# Fitting a minibinder to an acidic site on a CdiI immunity protein

This site poses a problem of mixed chemistry. Its helices carry aspartates and glutamates right beside aromatic and aliphatic side chains, and the flanking loops add phenylalanines and prolines. A binder has to cover nonpolar surface while accommodating carboxylates that are costly to take out of water.

The target is a CdiI immunity protein domain-containing protein from an Acetobacteraceae bacterium, and the sequence may represent just one domain of it.

Target sequence: MKRPPNWFDLVKEIIKDFSDLDHQKRSFYGDEFFASSAAEMCAFALDDYTVDEWLETYYDKLPPRLRDDMTEFVEQAMELPGDSAYDTIEDCLYSPEWVKIRALATSLTEQLEHLPDPKES

Starting minibinder, 90 residues: MIDINIEELSKSSGGILSEEEIIRLFERQWRRFKRFLERNGIEAEMIISDDGHIRLYGSREVKRNFFHLIRSSLSDEKRKAIRWALLSKL

Structure prediction before any mutation:
Amino acid sequence: MKRPPNWFDLVKEIIKDFSDLDHQKRSFYGDEFFASSAAEMCAFALDDYTVDEWLETYYDKLPPRLRDDMTEFVEQAMELPGDSAYDTIEDCLYSPEWVKIRALATSLTEQLEHLPDPKES
Amino acid sequence: MIDINIEELSKSSGGILSEEEIIRLFERQWRRFKRFLERNGIEAEMIISDDGHIRLYGSREVKRNFFHLIRSSLSDEKRKAIRWALLSKL
């Protein structure tokens, strides 16, 4: 099965979602349009968008800081607790681990903003 | 606009999702999604045509969130079977 031709765009979009507290609030409190969860965001990143596989594929073409921060993002995303670990959505969103991954995703969004698609190099 | 050929999507799944299942899935999830769109004044449209195509009109955010809803409604096997065929349309 072939990877989508827009794979890098998808990787950037899911990382941007992880940086975006307002999106997360709408998604976690939301109804059918935004009916998502912490667990589903992690599944989209790792199971659908396969950010870890994108990182592995292009690792040697990325700037060293980006490699390190993407590796950390994948590790943090893999270790985030499931929804049942939190009493409330507020506890999840303002947990140390979600505050941490949002800050990392914000940095990654900035680093990725003007990066050419490594597939083209 | 996103344009999905129903036969092609079913084929991409290796037959795990039939054409009929794809139609029922998209119709069911669109009914749920449309209620939210209407409550919030968001313009979008999905058309399933006699020519065997699903056409989805709306902003990129609308289209991406609808695909997330479709994907979340499927078993792991079915999710994996169509994940990249759907994502490639974005």

All structures and outcomes here are computed predictions, and none comes from an experiment. At each step, a mutation is made in the template, meaning the best design so far, and judged against it.

## Step 1: R60Y

With R60Y, in binder helix 3, the modelled interface deteriorates. The arginine forms a salt bridge with target E13, whereas the tyrosine lies against that glutamate and offers a neutral hydrogen bond. Binder S72 also loses its hydrogen bond to target E40. Giving up the charge pair may be the cost in this template, which keeps R60.

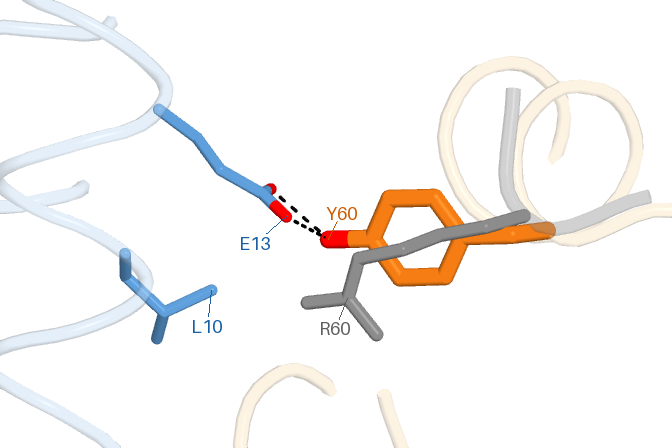
R60Y is shown with the old side chain in gray, the new one in orange, and target L10 and E13 in blue. These views use one predicted model apiece and draw its polar contacts as dashes; the text counts only contacts that most of the models share.

## Step 2: L87A

L87A shortens a side chain in binder helix 4, and the modelled interface deteriorates. The backbone hydrogen bond to target N6 survives, but alanine cannot reach target D48 and Y49 as leucine does. Binder R71 shifts its packing from target D48 to Y49, and binder R79 meets target F44, apparently without making up the loss. The leucine stays.

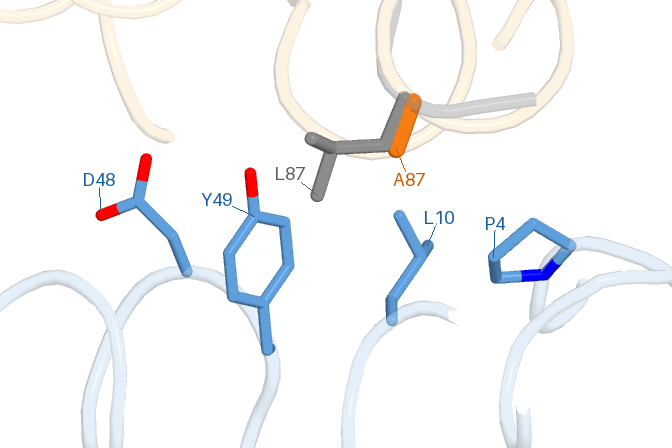
L87A is shown among target P4, L10, D48 and Y49.

## Step 3: R32K

R32K, in binder helix 2, leaves the modelled interface essentially unchanged. The arginine only grazes target E32, and the lysine finds no lasting partner. Exchanging one cation for another at the rim probably puts little at stake, and the mutation is not carried forward.

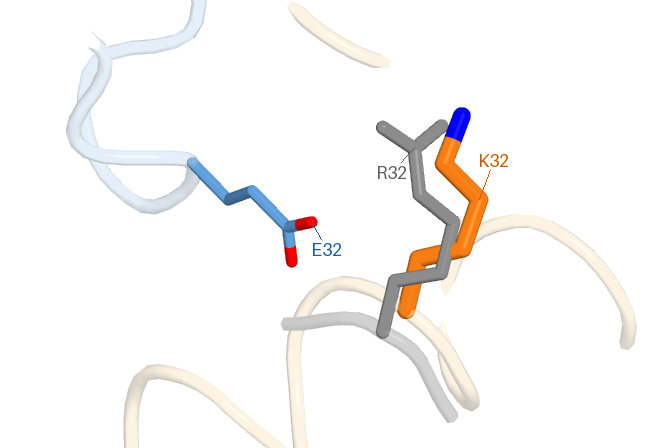
R32K is shown near target E32.

## Step 4: R79K

When R79K makes the same exchange in helix 4, the modelled interface deteriorates. A salt bridge to target D48 dwindles to a glancing contact, and the hydrogen bond from binder S72 to target E40 disappears. Since the charge is conserved, arginine's longer reach and broad guanidinium group are probably what count. The template retains R79.

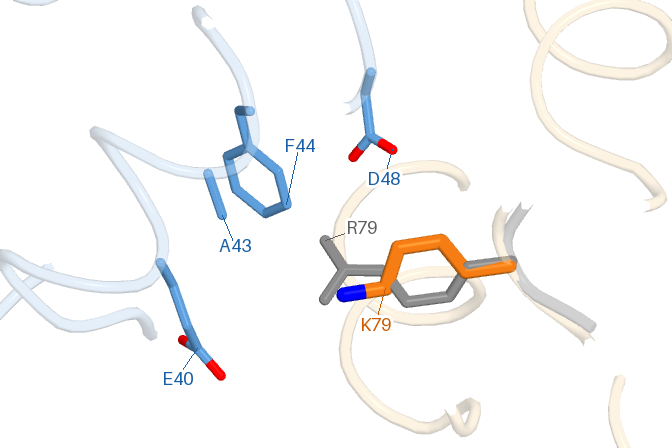
R79K is shown with target E40, A43, F44 and D48.

## Step 5: R71L

With R71L, in helix 3, the modelled interface improves. Leucine gives up the arginine's salt bridge to target D48 but still rests against that residue. Around it, binder H68 settles against target Y49 and binder R79 against target F44, while binder S72 trades its hydrogen bond to target E40 for packing.

Binder R79 already pairs with target D48, so another arginine may add little, and a compact nonpolar side chain may let its neighbors fit more closely. R71L enters the template.

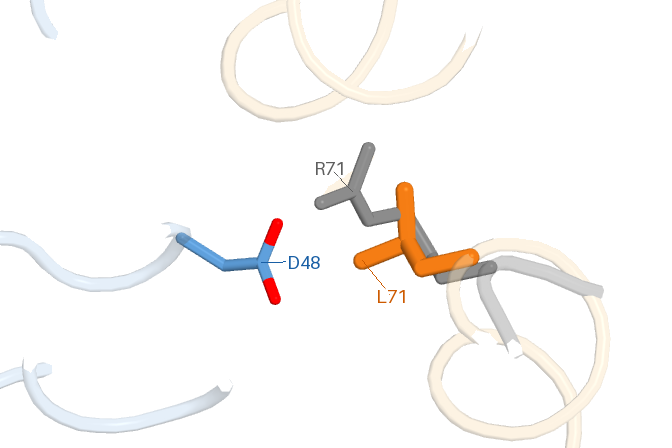
R71L is shown beside target D48.

## Step 6: R60L

R60L puts leucine in place of another helix 3 arginine, and the modelled interface deteriorates. The salt bridge to target E13 goes, and this leucine makes no stable contact in return. Binder R64, N65 and R79 lose packing against target E13, F33 and F44, respectively, although binder L87 now reaches target L10. Position 60 seems to need a side chain that can engage the glutamate, and R60 stays.

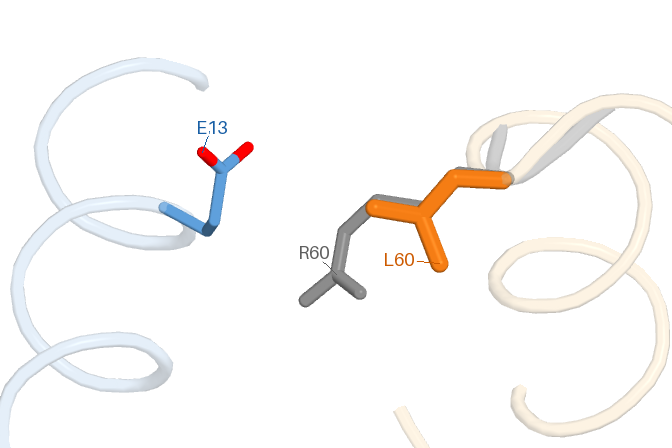
R60L is shown with target E13.

## Step 7: L87A

Repeating L87A on the template that carries L71 makes the modelled interface deteriorate sharply. Again the backbone holds on to target N6 while the side chain lets go of target D48 and Y49. Binder R64 also loses its hydrogen bond to target Y49, and binder R79 leaves target F44. New polar contacts, from binder S72 to target E40 and binder R83 to target D48, do not appear to replace the missing bulk. The mutation is dropped.

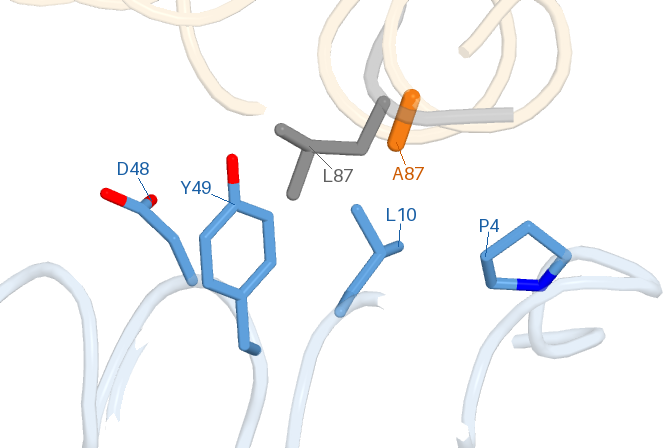
L87A is shown surrounded by target P4, L10, D48 and Y49.

## Step 8: F36Y

The modelled interface holds steady under F36Y, in helix 2. Phenylalanine lies against D31, F33 and F34 in a target loop, and tyrosine covers the same residues plus target E32. The ring common to both probably does the work. The template keeps F36.

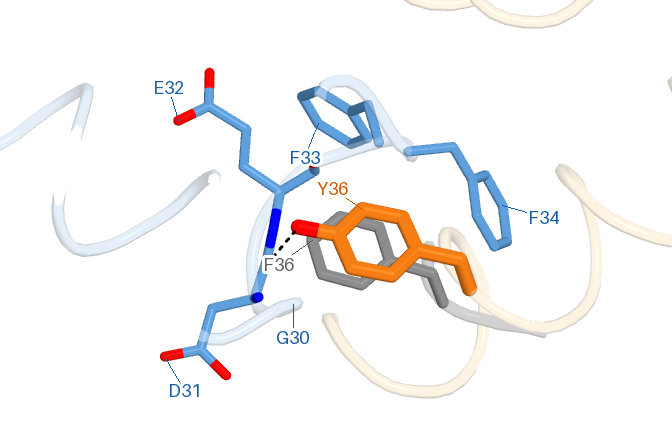
F36Y is shown alongside target G30, D31, E32, F33 and F34.

## Step 9: N65D

N65D introduces a carboxylate into helix 3, and the modelled interface deteriorates. The side chain's contact moves from target F33 to target F34, and binder S72 comes away from target E40. Because the two side chains are nearly the same shape, the likely penalty is a negative charge set against aromatic rings on an acidic target. N65 is retained.

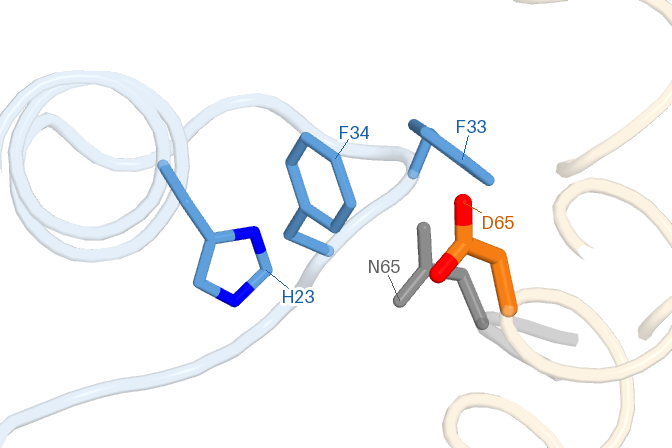
N65D is shown with target H23, F33 and F34.

## Step 10: D76Y

D76Y, in helix 4, makes no appreciable difference to the modelled interface. Neither aspartate nor tyrosine touches the target consistently in this template, which fits the flat result. The mutation is not adopted.

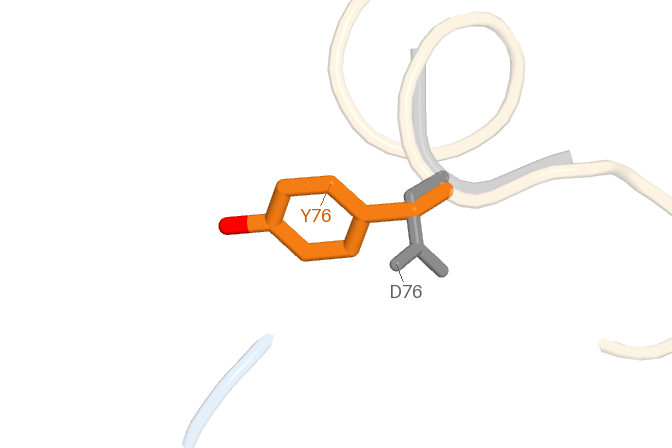
D76Y is shown with no target residue close enough to be drawn.

## Step 11: L87V

Under L87V, the modelled interface deteriorates severely. Valine keeps the backbone bond to target N6 and touches target L10 and Y49, but no longer reaches target D48, which binder R83 now engages. As in step 7, binder R64 loses its hydrogen bond to target Y49 and binder R79 leaves target F44. Binder F36 also parts from target F34.

Being nonpolar is apparently not enough here, and the results for alanine and valine both point to leucine's length and shape. L87 stays.

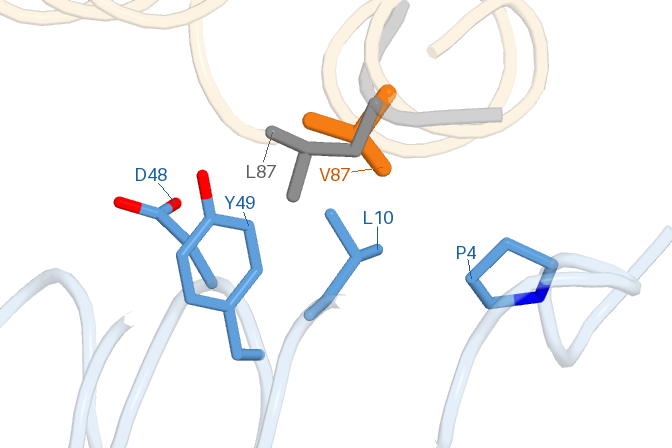
L87V is shown among target P4, L10, D48 and Y49.

## Step 12: S13R

S13R adds a positive charge to helix 1, and the modelled interface deteriorates. Neither side chain has a persistent partner on the target, so the contacts do not explain the result. The template keeps its serine.

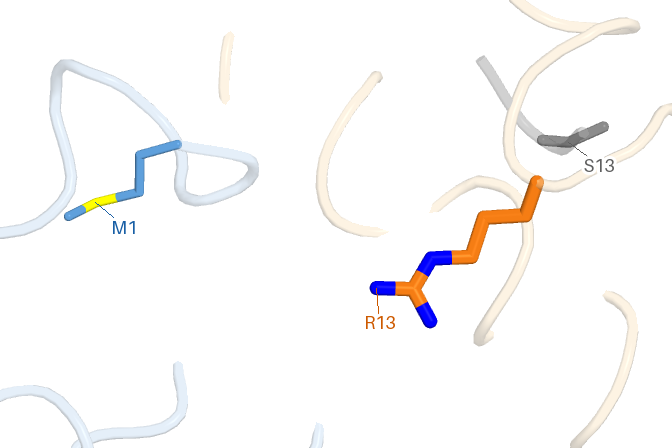
S13R is shown with target M1.

## Step 13: R83S

The modelled interface improves when R83S is made in helix 4. The arginine donates a hydrogen bond to the backbone of target D47, while the serine sits against target D48. Binder W84 gains a hydrogen bond to target T50 and binder S72 recovers its bond to target E40, though binder F36 loses touch with target F34. A small side chain may let this helix seat more snugly. R83S joins R71L in the template.

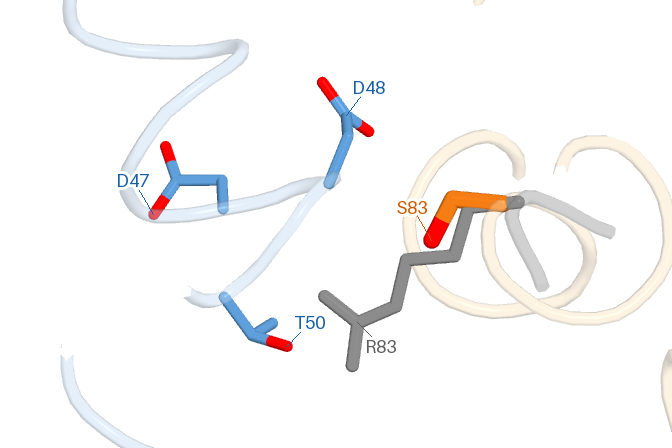
R83S is shown beside target D47, D48 and T50.

## Step 14: F36Y

Tried with S83 in place, F36Y again leaves the modelled interface about where it is. The tyrosine keeps the contact with target D31 and adds a hydrogen bond to it, but comes off target F33. Binder R64 also loses its salt bridge to target E13. The gains and losses plausibly cancel, and F36 remains.

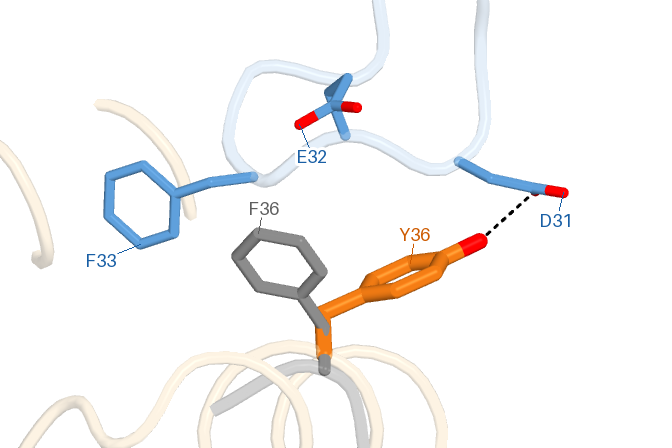
F36Y is shown with target D31, E32 and F33.

## Step 15: L71R

L71R restores the original helix 3 arginine, and the modelled interface deteriorates steeply. Where leucine simply leans on target D48, arginine adds a salt bridge and touches target F44. Binder S83 also gains a hydrogen bond to target D48, and binder F36 regains target F34. However, binder R79 loses its salt bridge to target E40 and its packing against target D48, and binder R64 loses its hydrogen bond to target Y49.

Together with step 5, this suggests that an arginine here makes its contacts at its neighbors' expense. The template keeps L71.

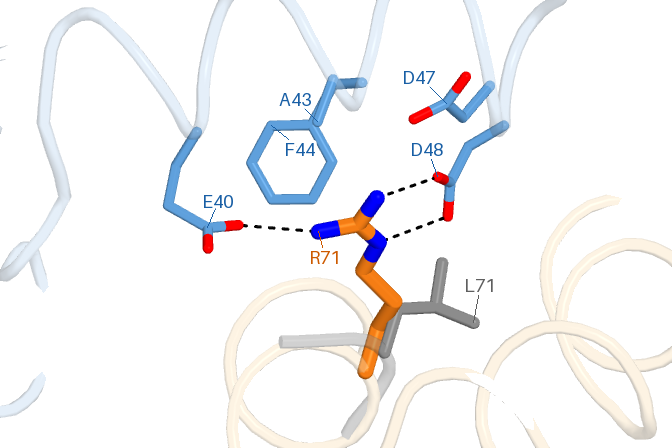
L71R is shown among target E40, A43, F44, D47 and D48.

## Step 16: R60Y

On the present template, R60Y leaves the modelled interface much the same. As in step 1, the salt bridge to target E13 becomes a hydrogen bond with packing, but this time nothing is lost elsewhere. Tyrosine may be an adequate partner for the glutamate when the rest of the interface holds. With no clear gain, R60 stays.

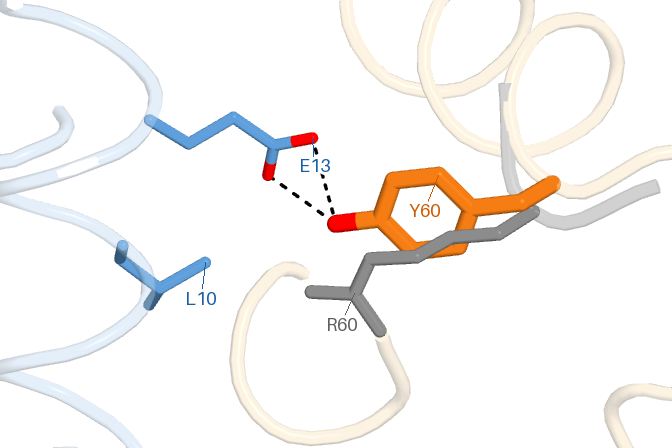
R60Y is shown near target L10 and E13.

## Step 17: D76Y

When D76Y is made on the template carrying S83, the modelled interface improves. The aspartate has no regular partner, but the tyrosine now lies against target D47. Binder K80 also closes on target D47 and hydrogen-bonds to its backbone, and binder L87 reaches target L10.

Only R83S separates this template from that of step 10, so the benefit appears to depend on it. Perhaps removing the long arginine opens up target D47 to other binder side chains. D76Y is carried forward.

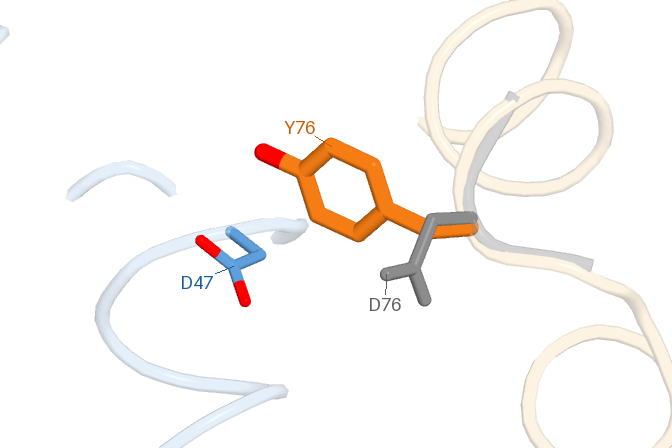
D76Y is shown beside target D47.

## Step 18: I42A

I42A trims a binder loop residue with no real effect on the modelled interface. Isoleucine touches target F33 and alanine does not, so that contact seems dispensable, perhaps because other binder residues also cover the ring. The template keeps I42.

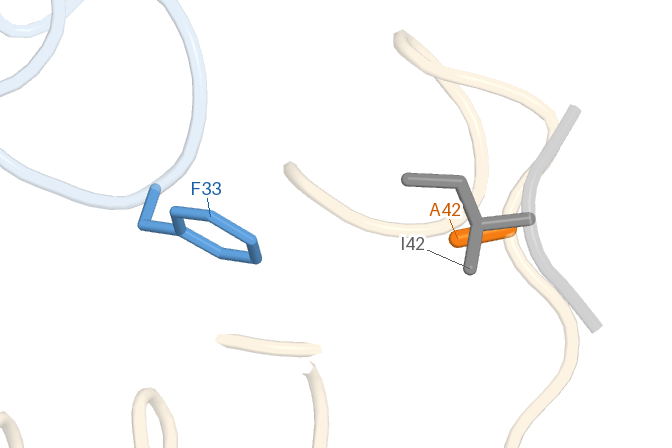
I42A is shown with target F33.

## The design with R71L, D76Y and R83S

The best design overall carries R71L, D76Y and R83S. Its modelled interface is greatly improved over the starting one and is predicted with confidence.

Final sequence: MIDINIEELSKSSGGILSEEEIIRLFERQWRRFKRFLERNGIEAEMIISDDGHIRLYGSREVKRNFFHLILSSLSYEKRKAISWALLSKL

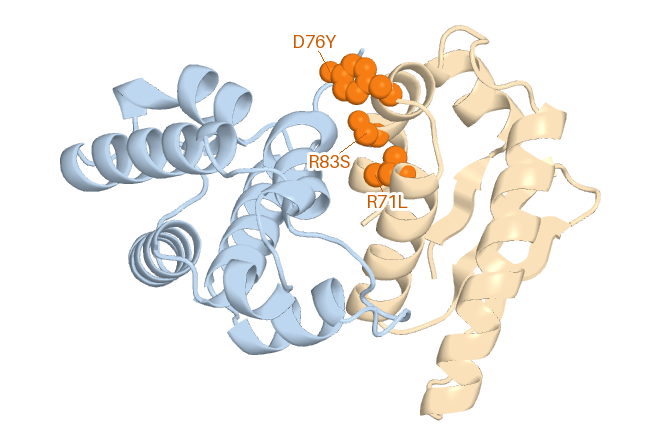
The whole final complex is shown with the target in pale blue, the binder in pale orange, and the side chains changed by R71L, D76Y and R83S as orange spheres.

## What this target wants from a binder

The predictions favor positive charge where it has a well-placed partner. Binder R79 bridges target E40 and D48, and lysine is a poorer fit. Binder R64 pairs with target E13 and D17. Binder position 60 also needs to engage target E13, with arginine the safer choice and tyrosine tolerated in one template.

They also favor close packing around target D47, D48 and Y49. The binder does best with leucine at 87 and 71, a small serine at 83 and, once that serine is present, tyrosine at 76. Binder H68 covers target F44 and Y49, binder W84 lies across the target's N-terminus, and binder F33 and V62 meet target F33. These roles, like that of R64, rest on the modelled structure alone, since no mutation tests them. Either phenylalanine or tyrosine serves at binder position 36.

On the binder, the predictions argue against shortening L87, putting leucine at 60 or placing a carboxylate at 65. They also argue against adding arginine simply because the target is acidic, since designs fare better without it at positions 13, 71 and 83.